# Refining a nanobody against a KTSC domain protein

The target is a KTSC domain-containing protein from Lactobacillales, possibly a single domain of a longer chain.

Target sequence: MIYYFHDGIMDKVEYDPSSLDMVITFASGSKIKLLYVLTDTFYQLTNSPNPYDYFETIILEDPRIGRG

The binder is a nanobody (VHH) of 126 residues. Both chains are numbered sequentially, without an antibody numbering scheme.

Starting design: QVQLVESGGGLVQAGGSLRLSCAVSGRPEFISARGWFRQAPGKEREFVATINVLRRKTLYADSVKGRFTISRDTAKNMVFLQMNSLKIEDTALYYCAVNTDVDSEDLDRPESYNYWGQGTQVTVSS

Predicted starting complex, target first:
């Protein structure tokens, strides 16, 4: 699953619901890999009115979400 | 541009405490790490503490470990330095700095930080 952002910070997110892997590409071209991301979290991120705020305040603070 | 403004510096007696604040504002950017550095007159800028939310890592210089605590308020985009048991050697200009690179390492080095504040003076008297 892929979603393109337009907030000027994040470029896109790629999510695999079978592996629970999420890859975020930033506008700089840098990438991070997040592990154990539930599909509901992907939908909450992409449907958020401020996706970067959701990423920073919810995803980065969630101890259940791993780093790749 | 990202702008950093430190506050909370001042004159304090040895053994006392201060809390420094850094407000981060300006153009939205991803910030992976937020750090504090200090510089005494005639010395090079030295690492104090950093918090990296991407790597879930907090580092302290050995000279401040156990006395200083870095923390942040994500909602207000602020970072803090609680300084306890202050010593004369802690006298310095204290700088807030941020790193905006997702791949950066060596976060105890000033070269790893993209944006810097103007600094706030901390003076510890005997």
């Amino acid at each position: 699953m892929i979603y393109y952002f337009h907030d000027g910070i994040m470029d896109k997110v790629e999510y695999d619901p079978s592996s629970l892997d999420m890859v975020i590409t930033f506008a700089s071209g840098s990438k991070i890999k997040l592990l154990y991301v539930l599909t509901d979290t992907f939908y909450q991120l992409t449907n958020s009115p401020n996706p970067y705020d959701y990423f920073e305040t919810i995803i980065l603070e969630d101890p259940r979400i791993g780093r790749g | 541009q990202v702008q950093l403004v430190e506050s909370g510096g001042g004159l304090v007696q040895a053994g006392g405490s201060l809390r420094l604040s850094c407000a981060v504002s300006g153009r939205p950017e991803f910030i992976s790490a937020r750090g504090w550095f200090r510089q005494a007159p005639g010395k090079e800028r030295e690492f104090v503490a950093t918090i990296n939310v991407l790597r879930r890592k907090t580092l302290y210089a050995d000279s401040v470990k156990g006395r200083f605590t870095i923390s942040r308020d994500t909602a207000k985009n602020m970072v803090f330095l609680q300084m306890n048991s202050l010593k004369i050697e802690d006298t310095a200009l204290y700088y807030c700095a941020v790193n905006t690179d997702v791949d950066s390492e060596d976060l105890d080095r000033p070269e790893s930080y993209n944006y810097w504040g103007q600094g706030t003076q901390v003076t510890v008297s005997s």

Every structure and binding outcome described here was computed, and none was measured.

The site on the target combined helical residues (Y52, F55, E56, T57, L60, E61), strand residues (F26, S30, K31, I32) and loop residues (G8, I9, D62, P63, I65, R67). The starting binder met its hydrophobic side chains with P28 and F30 in CDR1, L54 in CDR2 and V102 in CDR3. Binder R34 and R72 formed salt bridges to target E56 and E61, respectively, while CDR2 hydrogen-bonded to the target's 62–67 loop.

## 1. P28->S, E29->V and K57->I

Binder P28 rested against target I9, binder E29 grazed target I9 and Y52, and binder K57 had no consistent contact.

Together, these changes boosted predicted affinity, and all were carried forward. The new S28 only brushed target G8 and I9, V29 kept the same light contacts, and I57 stayed off the target. Removing a charge beside hydrophobic residues may have helped, but no single change could be credited.

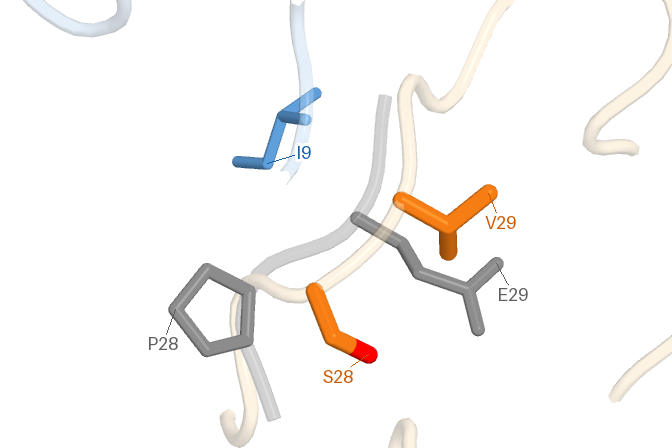
Binder E29->V and P28->S near target I9, with old side chains in gray, new ones in orange and target residues in blue. Only one of the repeated predictions is pictured each time, with dashes for its possible hydrogen bonds; only those that persist from model to model count as bonds in the text.

## 2. R27->F, F30->I, R34->Q and R56->L

Binder R27 and R34 both formed salt bridges with target E56. Binder F30 nestled against target F26, Y52, F55 and L60, and binder R56 hydrogen-bonded to the backbone of target D62 and I65.

Against the best design so far, this set was predicted to make a far poorer binder. No reliable binding position emerged. Losing an aromatic ring and three arginines at once probably stripped away too much of the interface.

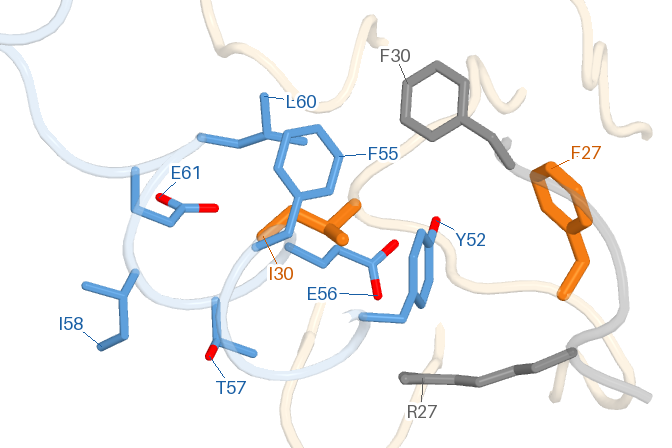
Binder F30->I and R27->F, overlaid on the earlier design's pose, with target Y52, F55, E56 and L60.

## 3. S28->L, V29->I and V102->I

Binder S28 and V29 lay lightly against target I9, while binder V102 packed against target F26, S30 and I32.

With these changes, computed binding came out much weaker, and the complex could not be modelled with confidence. All three side chains grew, so crowding was a possible cause.

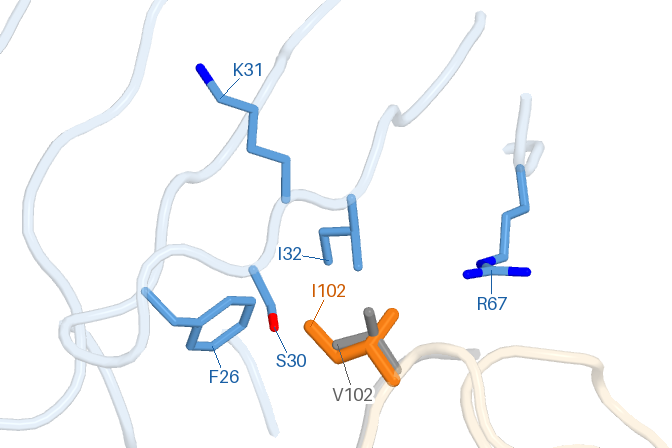
Binder V102->I with target F26, S30, K31 and I32.

## 4. R27->Y, F30->L and I31->M

Binder R27 paired with target E56, binder F30 sat in the target's aromatic cluster, and binder I31 skimmed target Y52.

This variant was expected to bind far less tightly than the best design so far, and its placement was uncertain. Leucine is hydrophobic but lacks phenylalanine's broad, flat face, which may have mattered, although the other changes could have contributed.

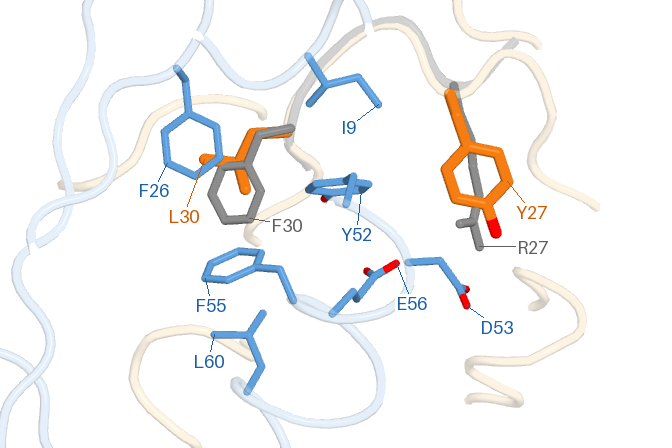
Binder F30->L and R27->Y with target F26, Y52, F55, E56 and L60.

## 5. R27->N

This variant changed only binder R27, a salt-bridge partner of target E56.

The change left predicted affinity about the same and was not kept. N27 gave up the bridge and merely brushed target I9. The bridge was apparently worth little, perhaps because exposed charges interact almost as well with water as with each other.

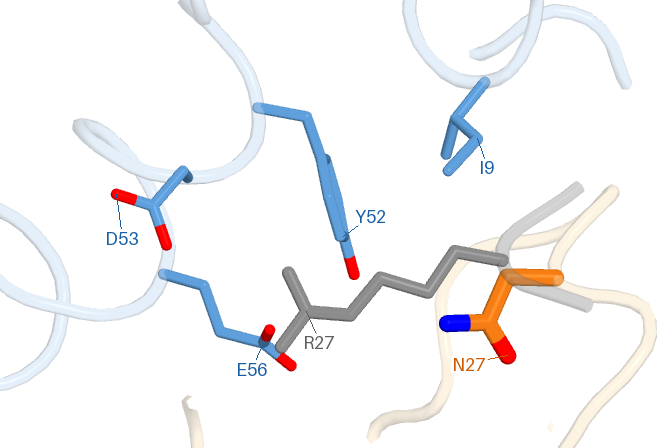
Binder R27->N with target I9, Y52, D53 and E56.

## 6. V29->I

Binder V29, in marginal contact with target I9 and Y52, was lengthened by one carbon.

Against the best design so far, this was predicted to give a poorer binder. I29 made the same faint contacts, while binder V102 lost its packing against target F26. The added bulk may have nudged neighboring loops without gaining anything itself.

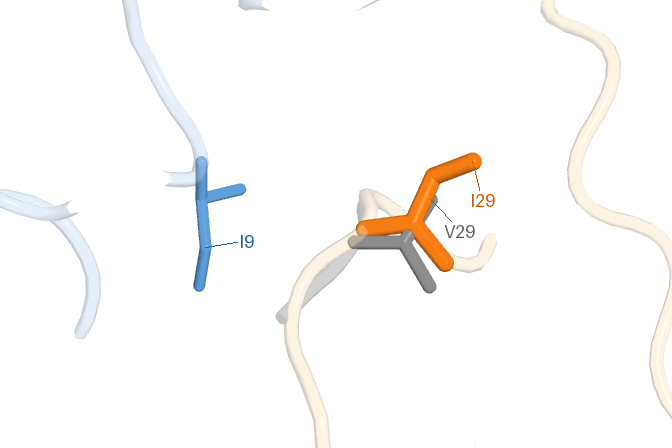
Binder V29->I beside target I9.

## 7. N99->I

Binder N99, in CDR3, made no lasting contact with the target.

With isoleucine there, modelled binding came out stronger, and this variant became the best design so far. I99 did not engage the target either, and the bridge from binder R27 to target E56 disappeared. The contacts did not explain the gain; better support for the binder's own loops was one possibility.

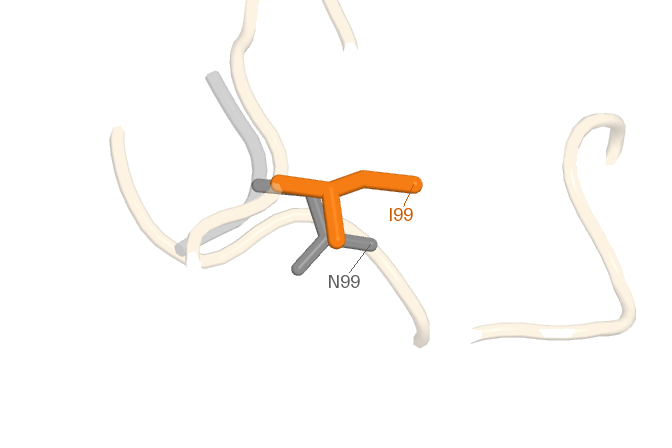
Binder N99->I, with no target residue close enough to draw.

## 8. F30->H

Binder F30 packed against target F26, Y52, F55 and L60.

The histidine variant was expected to bind much less tightly than the best design so far. H30 still lay against target F26 and hydrogen-bonded to target Y52, but no longer packed against target F55 or L60. Binder L54 picked up those two, while binder V102 lost target I32. As a lone change, this was good evidence that a smaller, polar ring suited the hydrophobic cluster poorly, even with a new hydrogen bond.

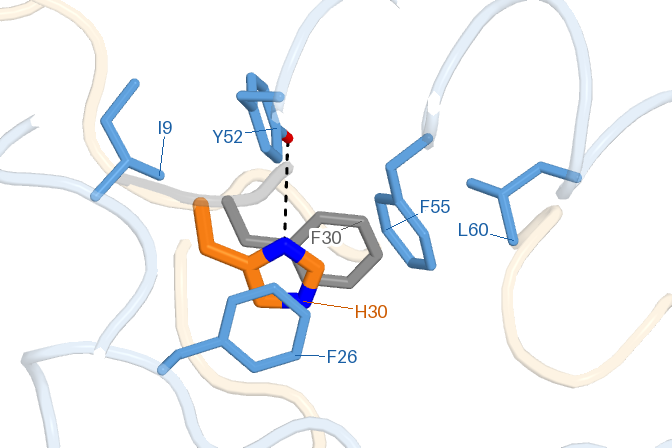
Binder F30->H with target F26, Y52, F55 and L60.

## 9. S28->N, I31->V and L54->F

Binder S28 and I31 made only glancing contacts. Binder L54 leaned on target I32 and formed a backbone hydrogen bond with target R67.

The combination sharply compromised predicted affinity. N28 and V31 remained peripheral, and F54 kept leucine's contacts while adding packing against target R67. The contacts offered no clear explanation, though the larger ring may have fitted awkwardly.

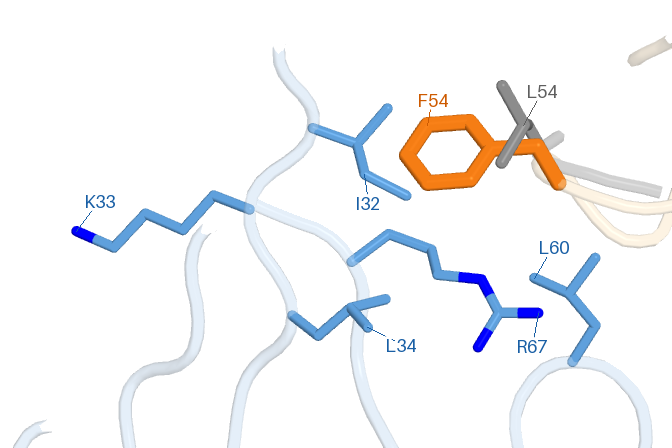
Binder L54->F with target I32, L34, L60 and R67.

## 10. R27->Y

By this point, binder R27 only grazed target I9.

Against the best design so far, tyrosine was predicted to leave binding essentially unchanged, and it was not adopted. Y27 packed against target Y52 to no evident benefit. Since arginine, asparagine and tyrosine performed similarly, this position probably contributed little.

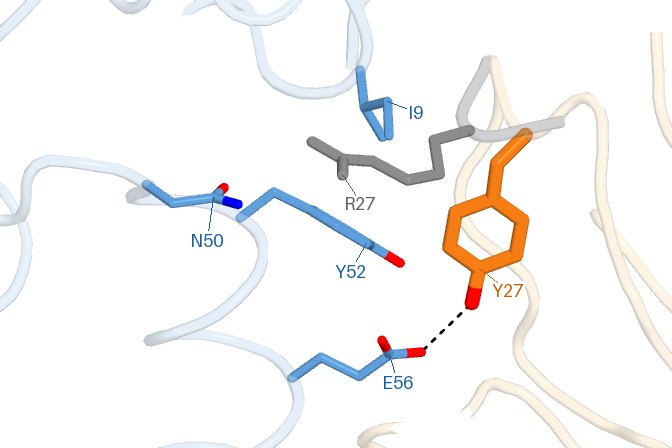
Binder R27->Y with target I9, N50, Y52 and E56.

## 11. R27->I, I31->L, L54->M and R56->W

Binder R27 and I31 sat at the edge of the interface. Binder L54 contacted target I32 and R67, and binder R56 hydrogen-bonded to the backbone of target D62 and I65, despite the nearby positive charge of target R67.

With this set, computed binding came out far weaker. I27 stayed marginal, and L31 gained a backbone hydrogen bond with target Y52. M54 kept its packing but lost the bond to target R67, while W56 packed against target D62, P63 and R67 without arginine's hydrogen bonds. Packing may have been a poor substitute for polar bonds along this loop.

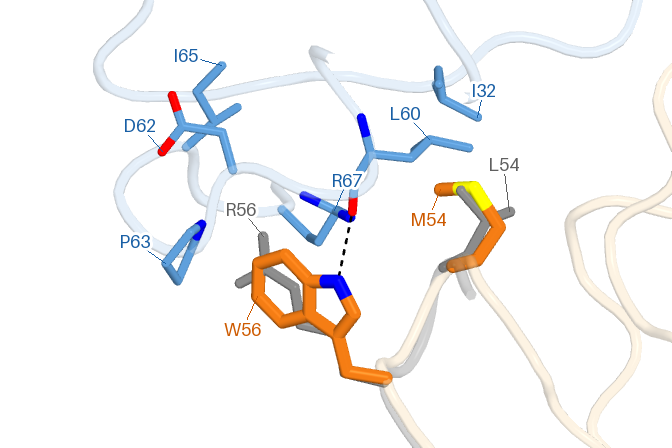
Binder R56->W and L54->M with target I32, D62, P63, I65 and R67.

## 12. F30->Y, L54->E and R56->Q

Binder F30 occupied the aromatic cluster, binder L54 lay against target I32, and binder R56 held the target's loop backbone.

This variant was expected to bind far less tightly than the best design so far, and no dependable arrangement of the complex was found. A hydroxyl and a carboxylate on hydrophobic surfaces would be costly to bury, and glutamine has less reach than arginine. Any of these could have been responsible.

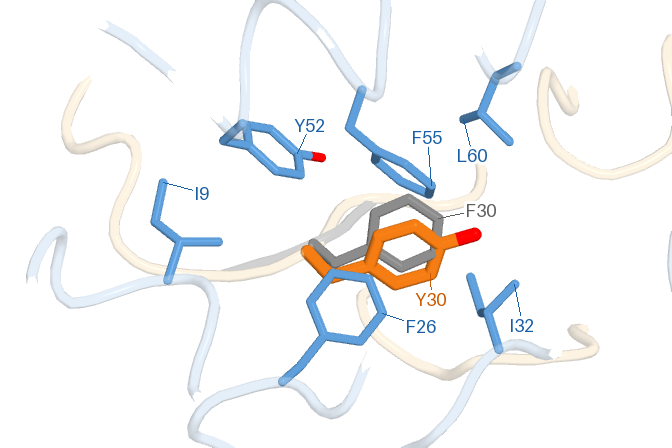
Binder F30->Y with target F26, Y52, F55 and L60.

## 13. S28->Y, I31->V, V53->I and L54->M

Binder S28 and I31 were peripheral. Binder V53 and L54 each formed a backbone hydrogen bond with target R67, and L54 also packed against target I32.

These changes greatly reduced predicted affinity. Y28 and V31 still made only faint contacts. I53 packed against target E56 and L60 but lost its hydrogen bond, while M54 kept leucine's contacts and added target L60. Larger side chains may have shifted CDR2 out of its favored alignment.

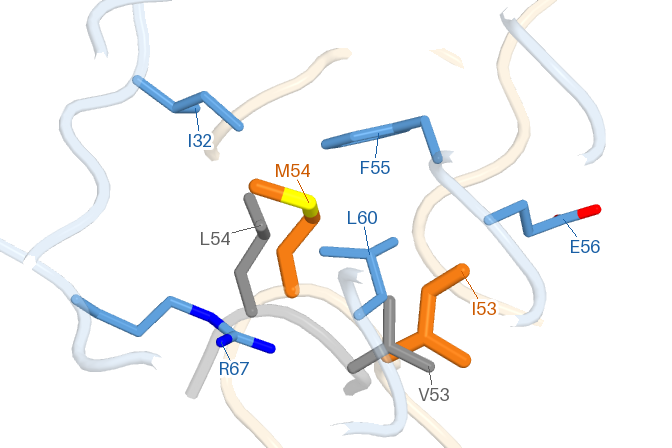
Binder L54->M and V53->I with target I32, E56, L60 and R67.

## 14. S32->P, S104->V, R109->D and S112->N

Binder S32 lay in CDR1 and the other three residues in CDR3. None touched the target consistently.

Against the best design so far, this set was predicted to make a better binder, and all four changes were kept. The replacements also stayed off the target, so any benefit was presumably indirect. Proline may have stiffened CDR1, or the CDR3 changes may have altered that loop's shape or charge favorably.

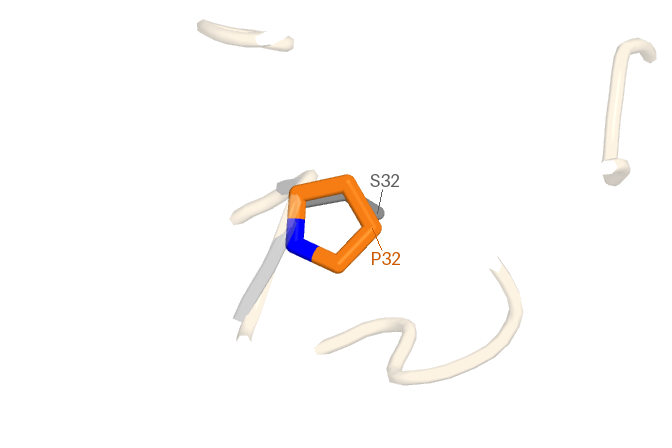
Binder S32->P, with no target residue within drawing range.

## 15. I31->L, R34->M and L54->F

Binder I31 skimmed target Y52, binder R34 formed a salt bridge with target E56, and binder L54 contacted target I32 and R67.

With these changes, modelled binding came out much weaker. L31 stayed marginal and F54 again added packing against target R67. M34 had no stable contact, and binder T74 lost its packing against target T57. The missing salt bridge was a plausible cause, but so was F54, which had also appeared in variant 9.

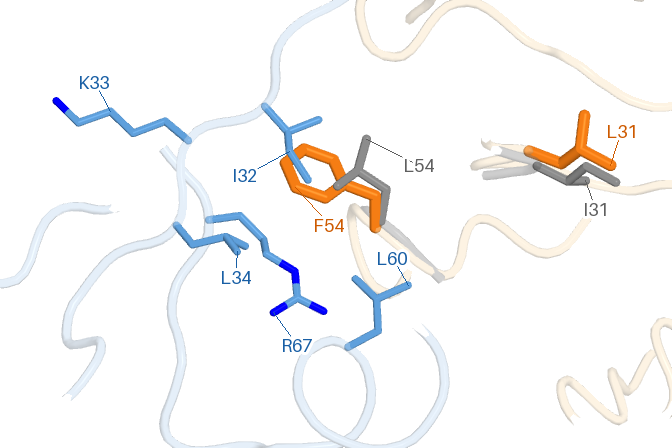
Binder L54->F and I31->L with target I32, L34, L60 and R67.

## 16. F30->Y, E105->T and N114->D

Binder F30 packed against target F26, Y52, F55 and L60, whereas binder E105 and N114 had no regular target contact.

This variant was expected to bind much less tightly than the best design so far. Y30 retained phenylalanine's partners, and T105 and D114 stayed off the target, but binder T74 lost a hydrogen bond to target E61. The cluster may have accommodated tyrosine's hydroxyl poorly, although indirect effects from CDR3 could not be excluded.

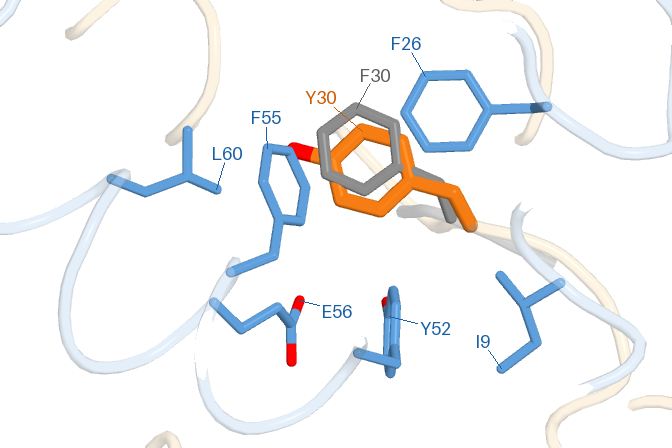
Binder F30->Y with target F26, Y52, F55, E56 and L60.

## 17. S28->G, I31->Y, R34->L and R56->I

Binder S28 and I31 made slight contacts, and binder R34 paired with target E56. Binder R56 hydrogen-bonded to the target's loop backbone and now also packed against target R67.

The set severely compromised predicted affinity, leaving no trustworthy model of the complex. Neither leucine nor isoleucine can reproduce arginine's polar interactions, which was a likely part of the problem.

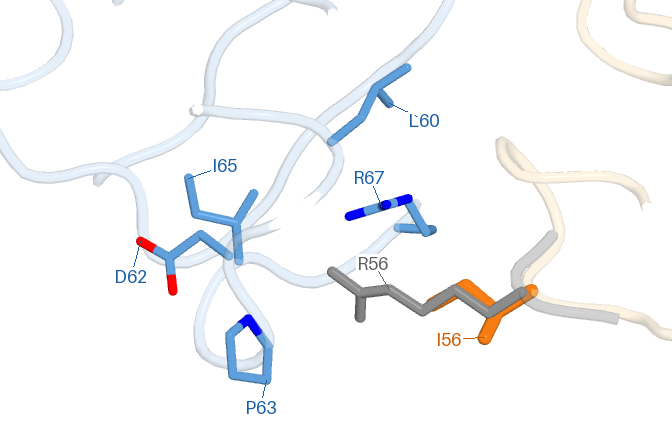
Binder R56->I with target D62, P63, I65 and R67.

## 18. V29->L, F30->V, L54->R and R56->V

Binder V29 brushed target I9 and Y52, and binder F30 filled the aromatic cluster. Binder L54 and R56 engaged target I32 and the 62–67 loop, respectively.

Against the best design so far, these changes were predicted to give a far poorer binder, with no well-defined placement. Valine probably could neither fill the cluster nor replace arginine's hydrogen bonds, and R54 would have brought a positive charge near target I32 and R67.

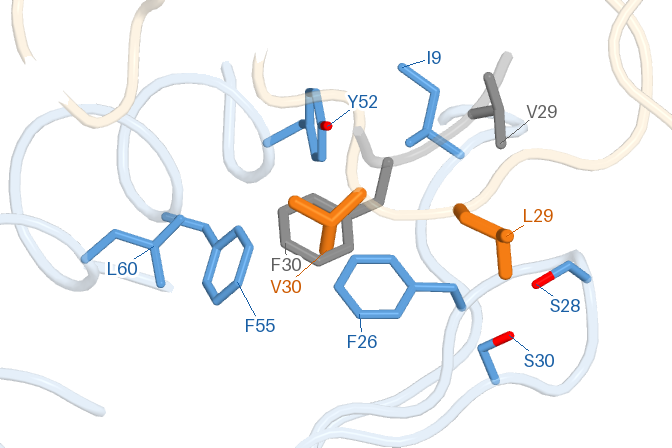
Binder F30->V and V29->L with target I9, F26, Y52, F55 and L60.

## The final design

Variant 14 was the best overall. It carried P28->S, E29->V, S32->P, K57->I, N99->I, S104->V, R109->D and S112->N. It was predicted to bind far better than the starting design, although its modelled interface was only moderately certain.

Final design: QVQLVESGGGLVQAGGSLRLSCAVSGRSVFIPARGWFRQAPGKEREFVATINVLRRITLYADSVKGRFTISRDTAKNMVFLQMNSLKIEDTALYYCAVITDVDVEDLDDPENYNYWGQGTQVTVSS

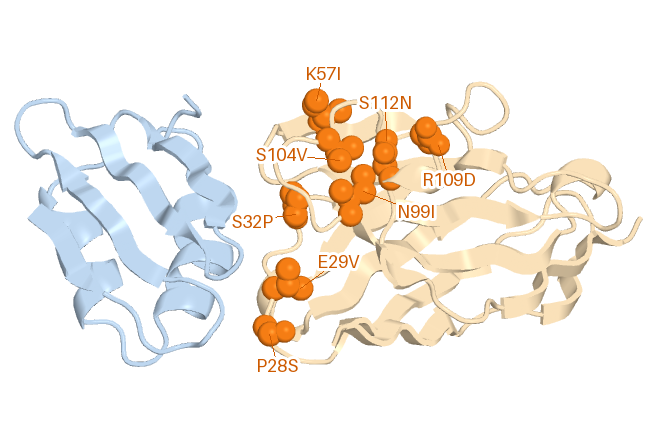
The final complex, with the target in pale blue, the binder in pale orange and side chains that differ from the start as orange spheres.

## What this target wants from a binder

The predictions favored phenylalanine at binder position 30, against target F26, Y52, F55 and L60. Every variant that replaced it fared far worse, although only histidine was tested alone. They also favored keeping aliphatic side chains at binder L54 and V102 against target I32, and the backbone hydrogen bonds from binder V53 and L54 to target R67.

On the polar side, the favored design kept binder R56 bonded to the backbone of target D62 and I65, and binder R34 paired with target E56. The evidence for these residues and for V53, L54 and V102 came only from combined changes. Two framework residues, never varied, completed the interface: binder R72 ended up paired with target E56, and binder T74 packed against target E56 and T57 and hydrogen-bonded to target E61.

Binder position 27 was tolerant, while position 29 preferred valine to isoleucine. The predictions argued against making position 30 smaller or more polar, exchanging R34 or R56 for uncharged residues, and adding bulk merely to gain contacts. They favored leaving the central contacts intact and varying residues at the rim or off the interface, where all the retained changes lay.